The target is an SMI1/KNR4 family protein from Pseudomonadota.

Target sequence: MRRYHSHLGRDIVLTGGSARDLAPGQFGVLAIDGGAGGWSVVHKGPDGEVVELNNEMHFELPEEALGFVKELIGLMASEDPAA

Starting nanobody, numbered sequentially along its chain like the target: QVQLVESGGGLVQAGGSLRLSCAASGRTSSIKPMGWFRQAQGKEREFVATILLLDGSAYYTNSVKGRFTISRDDATNTVYLQMNSLKPEDTAIYYCAAIVRLLSLRLDSPSSYDYWGQGTQVTVSS

Predicted complex (target, then binder):
Amino acid sequence: MRRYHSHLGRDIVLTGGSARDLAPGQFGVLAIDGGAGGWSVVHKGPDGEVVELNNEMHFELPEEALGFVKELIGLMASEDPAA
Amino acid sequence: QVQLVESGGGLVQAGGSLRLSCAASGRTSSIKPMGWFRQAQGKEREFVATILLLDGSAYYTNSVKGRFTISRDDATNTVYLQMNSLKPEDTAIYYCAAIVRLLSLRLDSPSSYDYWGQGTQVTVSS
């Protein structure tokens, strides 16, 4: 099941699937082993490149991962004052 | 420019506690997240914890979750790492780091951090 969030104009997709569920520019919160292995955070760039953002951070719950993505988006907004 | 100075390292018995401090000075209003990394002898520098300033949200590597707490004193631009239930495998040089320019979103990568302290040694004996 996919769940869609928007934060400060940026899209976040919660999915049990893979980064293939993401459109370019979207952030993903991806279940590992259906959630039993935790949650992965990724970003799909405008060119379709997928970067894993939590190589060492651990997210046991999807809410933790989603919160982290929202904080990242907030940091990005502080870098770009023209929005 | 930003300067970071760590303190609080030392020798401690397994099961013990230490509190590390990182005092930031200079253009501190430009700092985005601050974090702690560590490097054991013969190993690459690894992520320990980071704190985001607005709401104090903290994020940890799995091996320290539940034992270490990162926190910030906004009045003094100081970040702390409270380390409890220490193990010999926690032995390392601990580095404080800061991001000023958000050029990468990988906050658990050393390459994302612009400024670094000189490190403080933590040694945990069995």

Every structure and binding effect described here is predicted by computer, not measured in a laboratory.

## Mutant 1

What do V100T and L105F do in the binder's CDR3 loop?

Prediction: The mutant is inferior by the score to the baseline, our starting design. Position 100 makes no lasting contact with either residue. Phe105 keeps leucine's contacts with target Leu53 and Met76 but trades Phe27 for Leu72. The ring may fit less well, though neither change is tested alone.

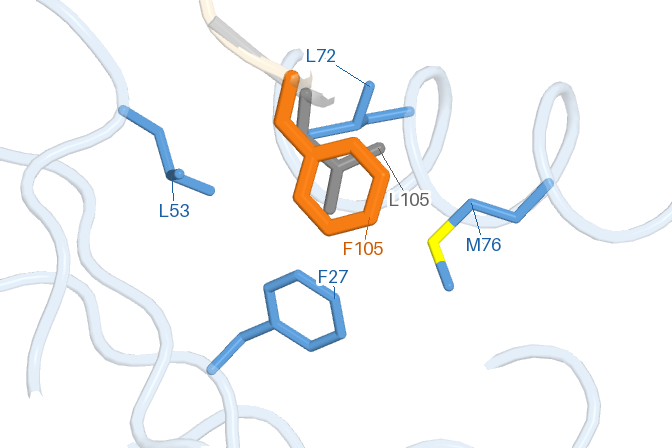
L105F is shown with the old side chain gray, the new one orange, and target Phe27, Leu53, Leu72 and Met76 blue. Throughout, dashed lines are the polar contacts of just the one model drawn; only those that persist from model to model count as bonds in the text.

## Mutant 2

How does R106Q fare, one step along CDR3?

Prediction: By the score, it is inferior to the baseline. Arg106 lies against target Val51 and Leu53, whereas glutamine finds no stable partner and the binder shifts. Arginine's long hydrocarbon stem may help seat the loop.

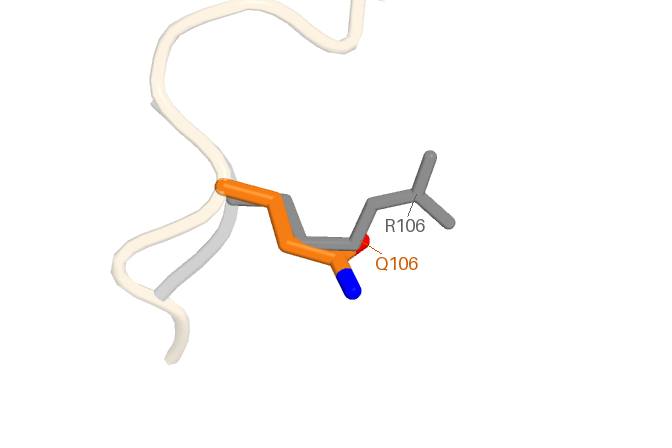
R106Q is shown with the old binder overlaid on the new pose and no target residue near enough to draw.

## Mutant 3

What happens with D108H in CDR3?

Prediction: This mutant is far inferior by the score. Asp108 nestles into a target loop, hydrogen bonding to the backbone of Asn55, Glu56 and Met57. The histidine mutant cannot be placed reliably. A compact carboxylate can accept several backbone hydrogen bonds at once, which a ring probably cannot reproduce.

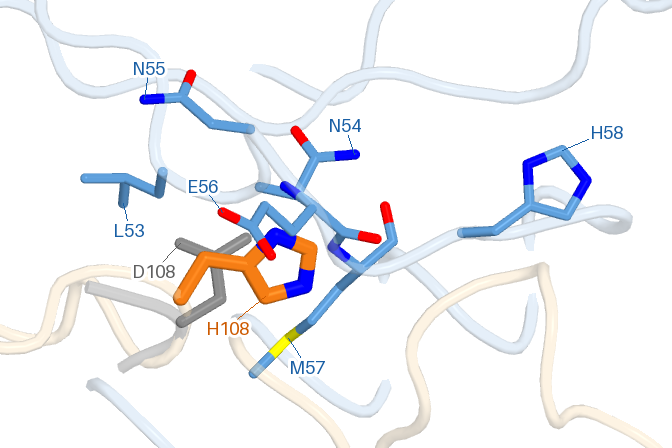
D108H is overlaid on the earlier pose beside target Asn55, Glu56 and Met57.

## Mutant 4

Does L105I, a swap between isomers, matter?

Prediction: It is inferior by the score. Leu105 rests on target Phe27, Leu53 and Met76, but the mutant's placement is uncertain. Isoleucine branches closer to the backbone, so shape may matter as well as hydrophobicity.

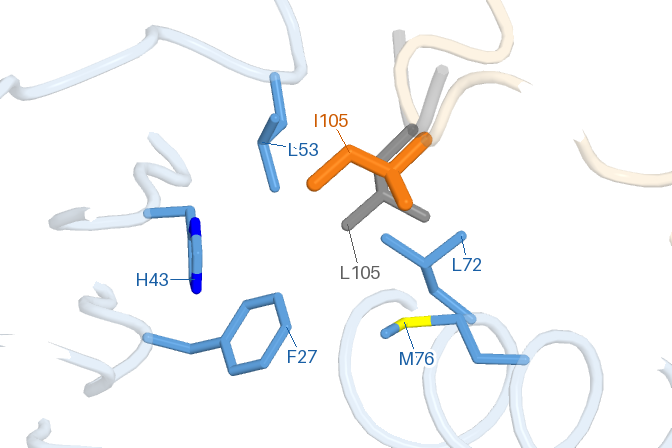
L105I is shown with target Phe27, Leu53, Leu72 and Met76.

## Mutant 5

What about R106N together with D108S?

Prediction: The pair is inferior by the score. Asn106 gives up target Val51 but hydrogen bonds to Asn55 and the Glu52 backbone. Ser108 bonds to Asn55 too, yet keeps only the Glu56 link from aspartate's backbone network. The new bonds apparently fail to replace what is lost.

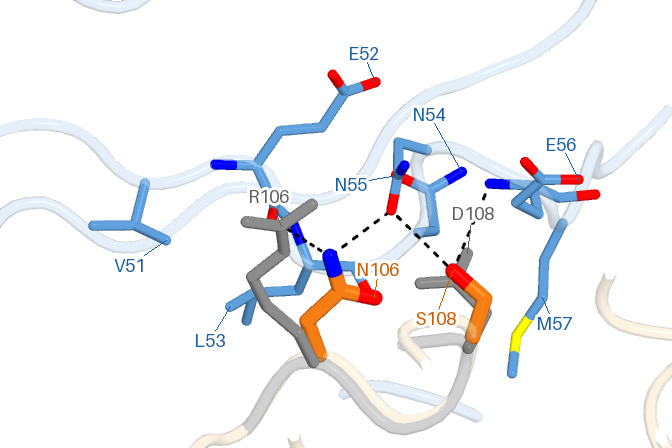
R106N and D108S are shown with target Glu52, Leu53, Asn55, Glu56 and Met57.

## Mutant 6

How do T50Y in CDR2 and L105M work together?

Prediction: The score makes this mutant far inferior. Thr50 only grazes target Met57, while Leu105 occupies its hydrophobic patch. No dependable pose emerges after the changes. Tyrosine's bulk or methionine's flexibility could be responsible.

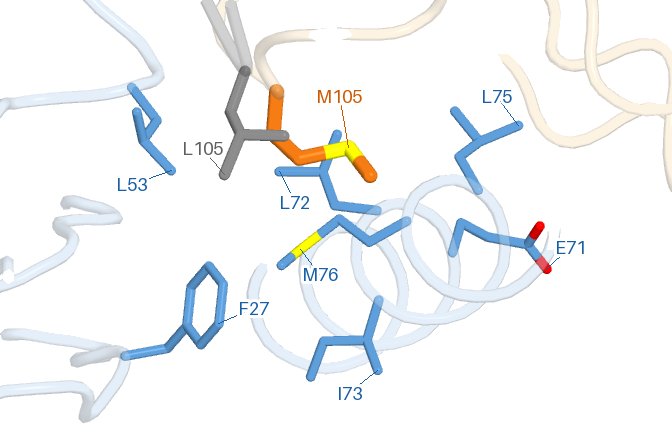
L105M is overlaid on the earlier pose near target Phe27, Leu53 and Met76.

## Mutant 7

What follows from L52S in CDR2?

Prediction: The mutant is about level with the baseline, which stays. Serine keeps leucine's contact with target Glu71 and adds a hydrogen bond to it. Binder Leu54 gains target Leu75, but binder Lys32 leaves it, and binder Leu102 loses its bond to target Glu79. Gains and losses seem to cancel.

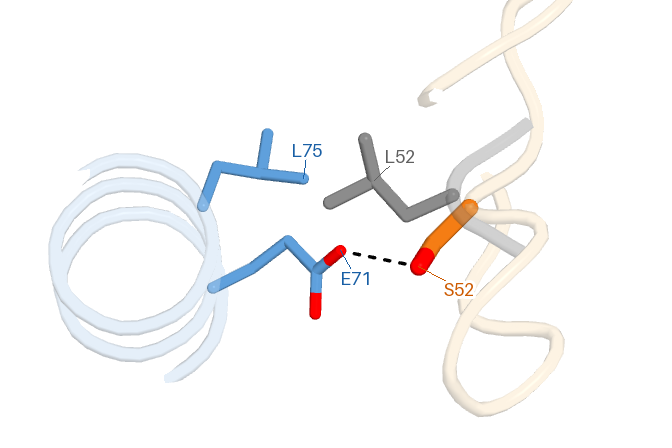
L52S is shown with target Glu71 and Leu75.

## Mutant 8

What if Y59H in CDR2 accompanies D108H?

Prediction: Together they are inferior by the score. Tyr59 covers target Met57, Phe59 and Phe68; histidine drops Phe59 but hydrogen bonds to Glu71. His108 touches target Leu53 and Asn55 without aspartate's backbone bonds, and framework Phe47 leaves target Glu56. A weaker hold on that loop is a plausible cause.

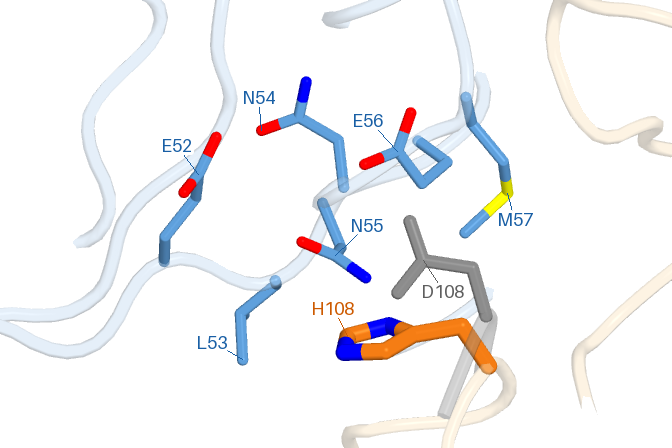
D108H is shown with target Leu53, Asn55, Glu56 and Met57.

## Mutant 9

What does L107D do in CDR3?

Prediction: It is far inferior by the score. Leu107 sits against Phe68 and Leu72 on the target's helix, and the mutant has no trustworthy pose. Burying a charge there would probably cost aspartate its water without supplying a partner.

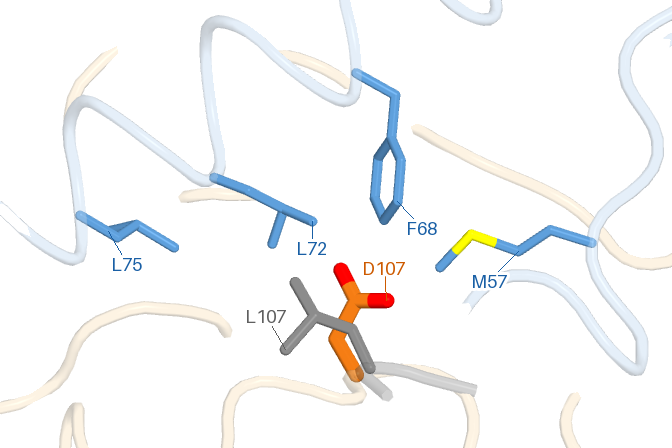
L107D is overlaid on the earlier pose near target Phe68 and Leu72.

## Mutant 10

How does Y59R compare?

Prediction: By the score, the mutant is inferior. Tyrosine's ring covers target Met57, Phe59 and Phe68, while arginine leaves the docking uncertain. Although the target has glutamates nearby, this spot seems to prefer a broad aromatic surface to a positive charge.

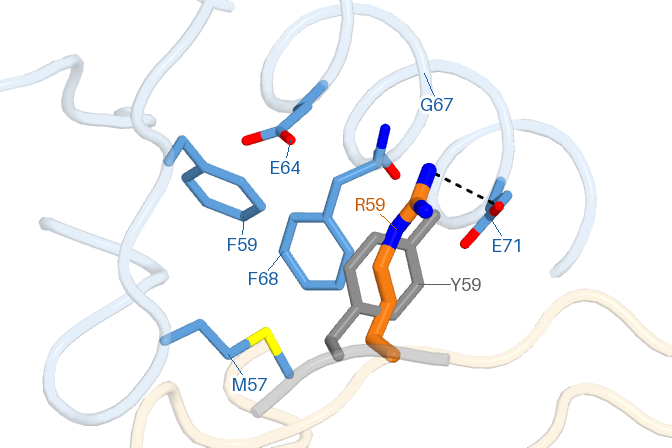
Y59R is shown with target Met57, Phe59, Glu64, Phe68 and Glu71.

## Mutant 11

What comes of P33R in CDR1 with L102I in CDR3?

Prediction: The combination is far inferior by the score. Both original residues touch target Leu75, and Leu102 also reaches Met76 and Glu79. The mutant finds no convincing position. A large charged residue or altered branching might disrupt this packing, but the effects cannot be separated.

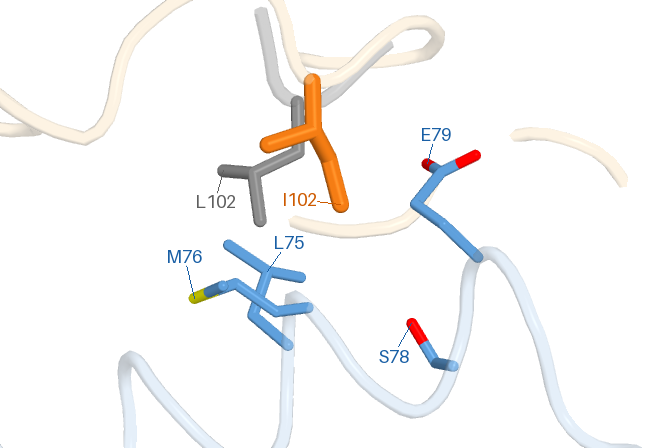
L102I is shown with target Leu75, Met76 and Glu79.

## Mutant 12

And K32N, in CDR1?

Prediction: This change is inferior by the score. Lys32 leans on target Leu75, and with asparagine the pose is unresolved. The shorter side chain may lack the reach, though one contact explains little.

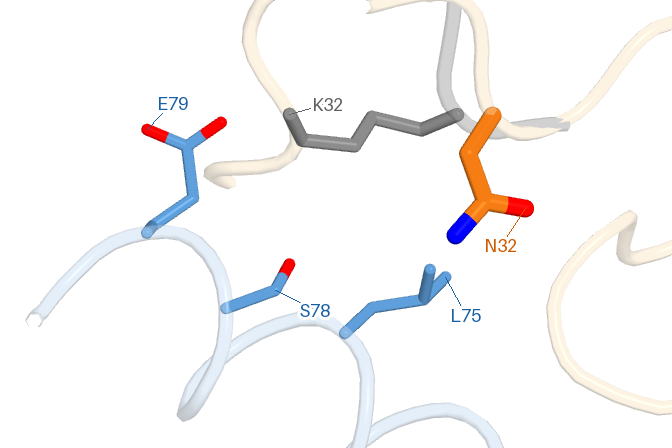
K32N is overlaid on the earlier pose near target Leu75, Ser78 and Glu79.

## Mutant 13

What is the effect of L107P?

Prediction: The mutant is inferior by the score. Proline still touches target Phe68 and Leu72, but binder Lys32 loses target Leu75, and framework Lys65 loses its salt bridge to target Glu64. A smaller, rigid residue may subtly reposition the binder.

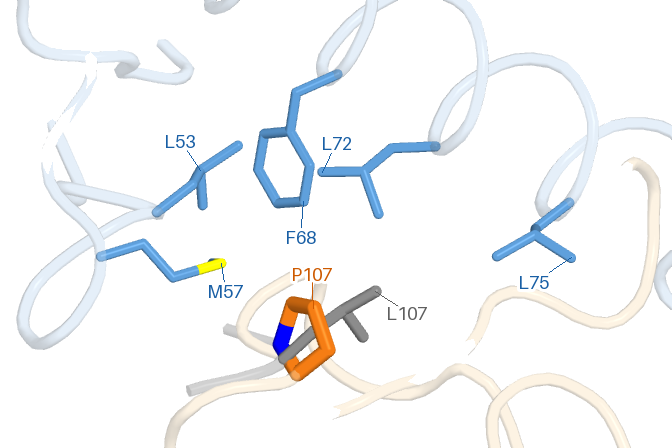
L107P is shown with target Phe68 and Leu72.

## Mutant 14

What does removing a side chain with S57G do in CDR2?

Prediction: It is superior by the score and becomes the baseline. Ser57 merely brushes target Glu71, whereas Gly57 hydrogen bonds to it through the backbone. Binder Tyr59 gains a bond to the same glutamate. Glycine's small size and flexibility probably let the loop settle closer.

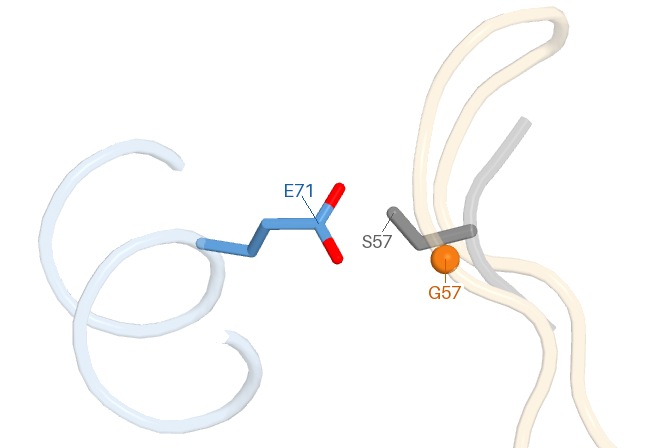
S57G is shown with target Glu71.

## Mutant 15

With Gly57 in place, how does D108P fare?

Prediction: By the score, it is inferior to the baseline. Proline touches target Asn54, Asn55 and Met57, but its side chain cannot hydrogen bond, and aspartate's backbone network disappears. Binder Gly57 also loses target Glu71. Filling the space is apparently not enough.

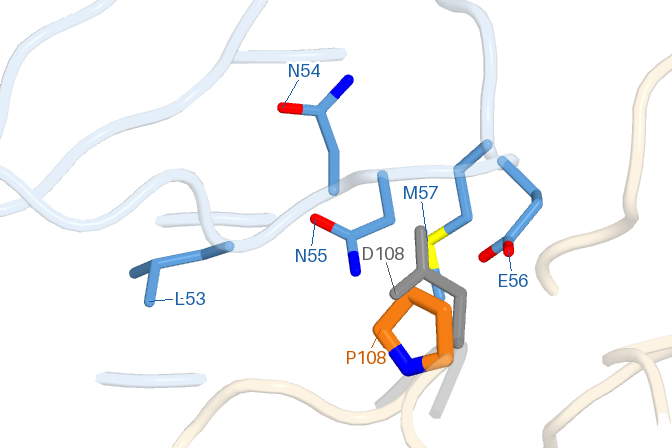
D108P is shown with target Asn54, Asn55, Glu56 and Met57.

## Mutant 16

What about combining Y59G and L105F?

Prediction: This mutant is far inferior by the score. Gly59 hardly reaches target Met57 and Phe68, and tyrosine's bond to Glu71 is gone. Phe105 keeps the baseline's packing and adds a backbone bond to target Asn54. The missing tyrosine is the likelier cause, though that change is not isolated.

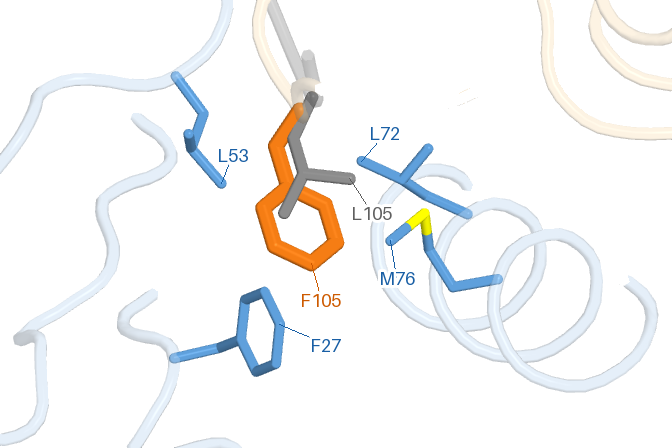
L105F is shown with target Phe27, Leu53, Leu72 and Met76.

## Mutant 17

What happens when P33G joins D55Y in CDR2?

Prediction: The pair is superior by the score and becomes the baseline. Gly33 gives up proline's contact with target Leu75. Asp55 has no lasting partner, but Tyr55 lies against target His7, Lys70 and Glu71 and hydrogen bonds to His7. The backbones of binder Leu54, Tyr55 and Gly56 now all bond to Glu71. Removing a negative charge near that glutamate may help, although credit belongs to the pair.

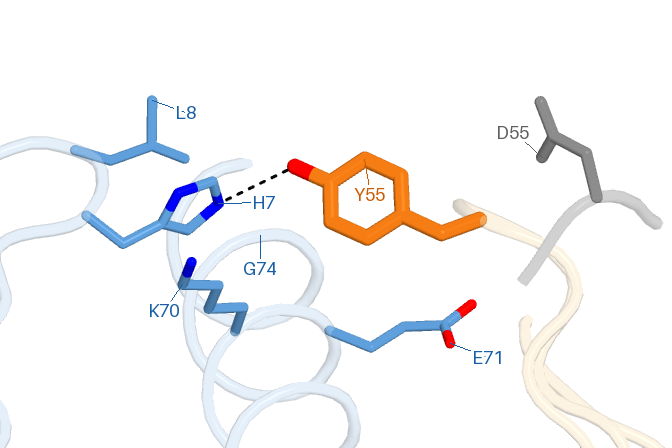
D55Y is shown with target His7, Lys70 and Glu71, the old binder overlaid on the new pose.

## Mutant 18

How much does Y55N alter things?

Prediction: The score is essentially unchanged, so the baseline keeps Tyr55. Asparagine loses target His7 and Lys70 but retains the packing and backbone bond at Glu71. The ring's extra contacts therefore seem dispensable.

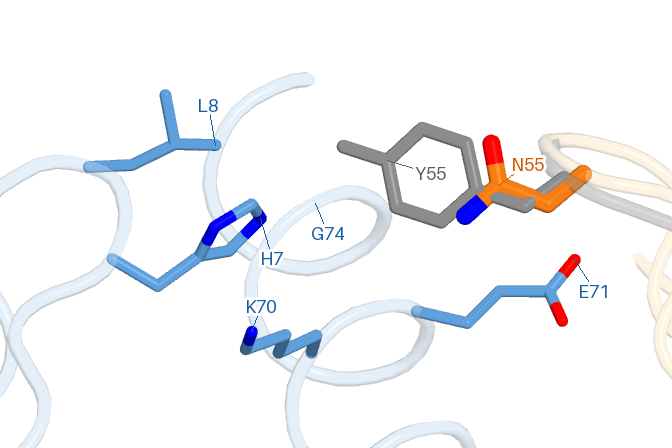
Y55N is shown with target His7, Lys70 and Glu71.

## Mutant 19

What if L54T is made along with Y55N?

Prediction: The mutant is inferior by the score. Asn55 behaves as before. Thr54 hydrogen bonds to target Glu71 and touches Leu75, but loses leucine's backbone bond and its contact with Gly74. Since Y55N alone is neutral, L54T probably causes the decline, perhaps by covering less of the helix.

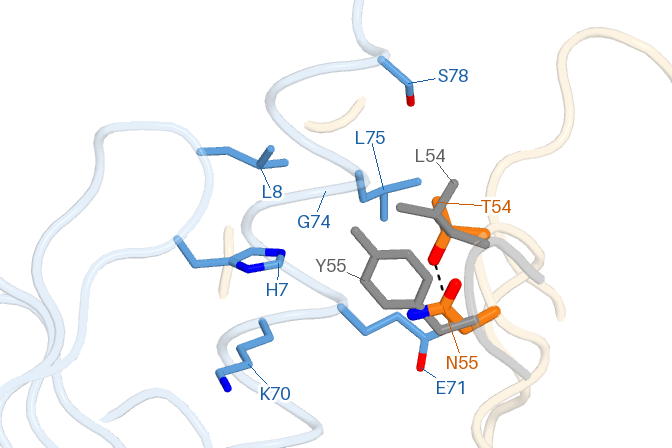
L54T and Y55N are shown with target His7, Glu71, Gly74 and Leu75.

## What does this target want?

The best design is mutant 17, carrying P33G, D55Y and S57G. It is far superior to the start by the score, with a confidently predicted interface.

Final sequence: QVQLVESGGGLVQAGGSLRLSCAASGRTSSIKGMGWFRQAQGKEREFVATILLLYGGAYYTNSVKGRFTISRDDATNTVYLQMNSLKPEDTAIYYCAAIVRLLSLRLDSPSSYDYWGQGTQVTVSS

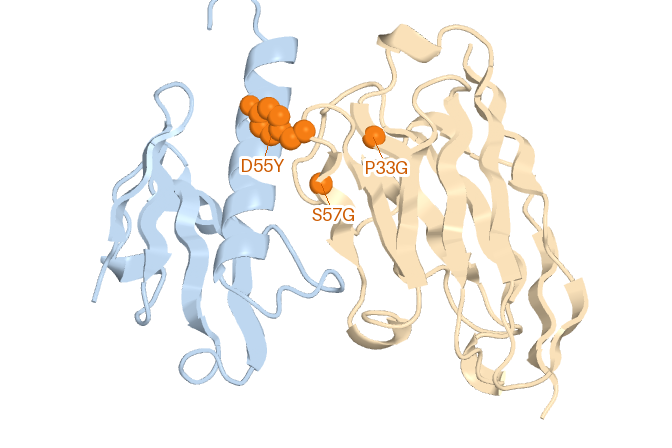
The final complex has the target pale blue, the binder pale orange, and side chains that differ from the start as orange spheres.

The predictions favor hydrophobic packing flanked by two hydrogen-bond networks. Binder Leu102, Leu105 and Leu107 cover a surface including target Phe68, Leu72, Leu75 and Met76, while binder Tyr59 lays its ring over target Met57, Phe59 and Phe68. On one side, binder Asp108 grips the backbone of target Asn55 to Met57. On the other, binder residues 54 to 57 offer their backbone to target Glu71, with leucine favored at 54, glycine at 57, and neutral tyrosine or asparagine at 55.

The predictions also favor keeping the binder's long Lys32 and Arg106 side chains. They argue against charge at binder positions 59 or 107, reshaping Leu105, and replacing Asp108, even when a substitute offers new hydrogen bonds.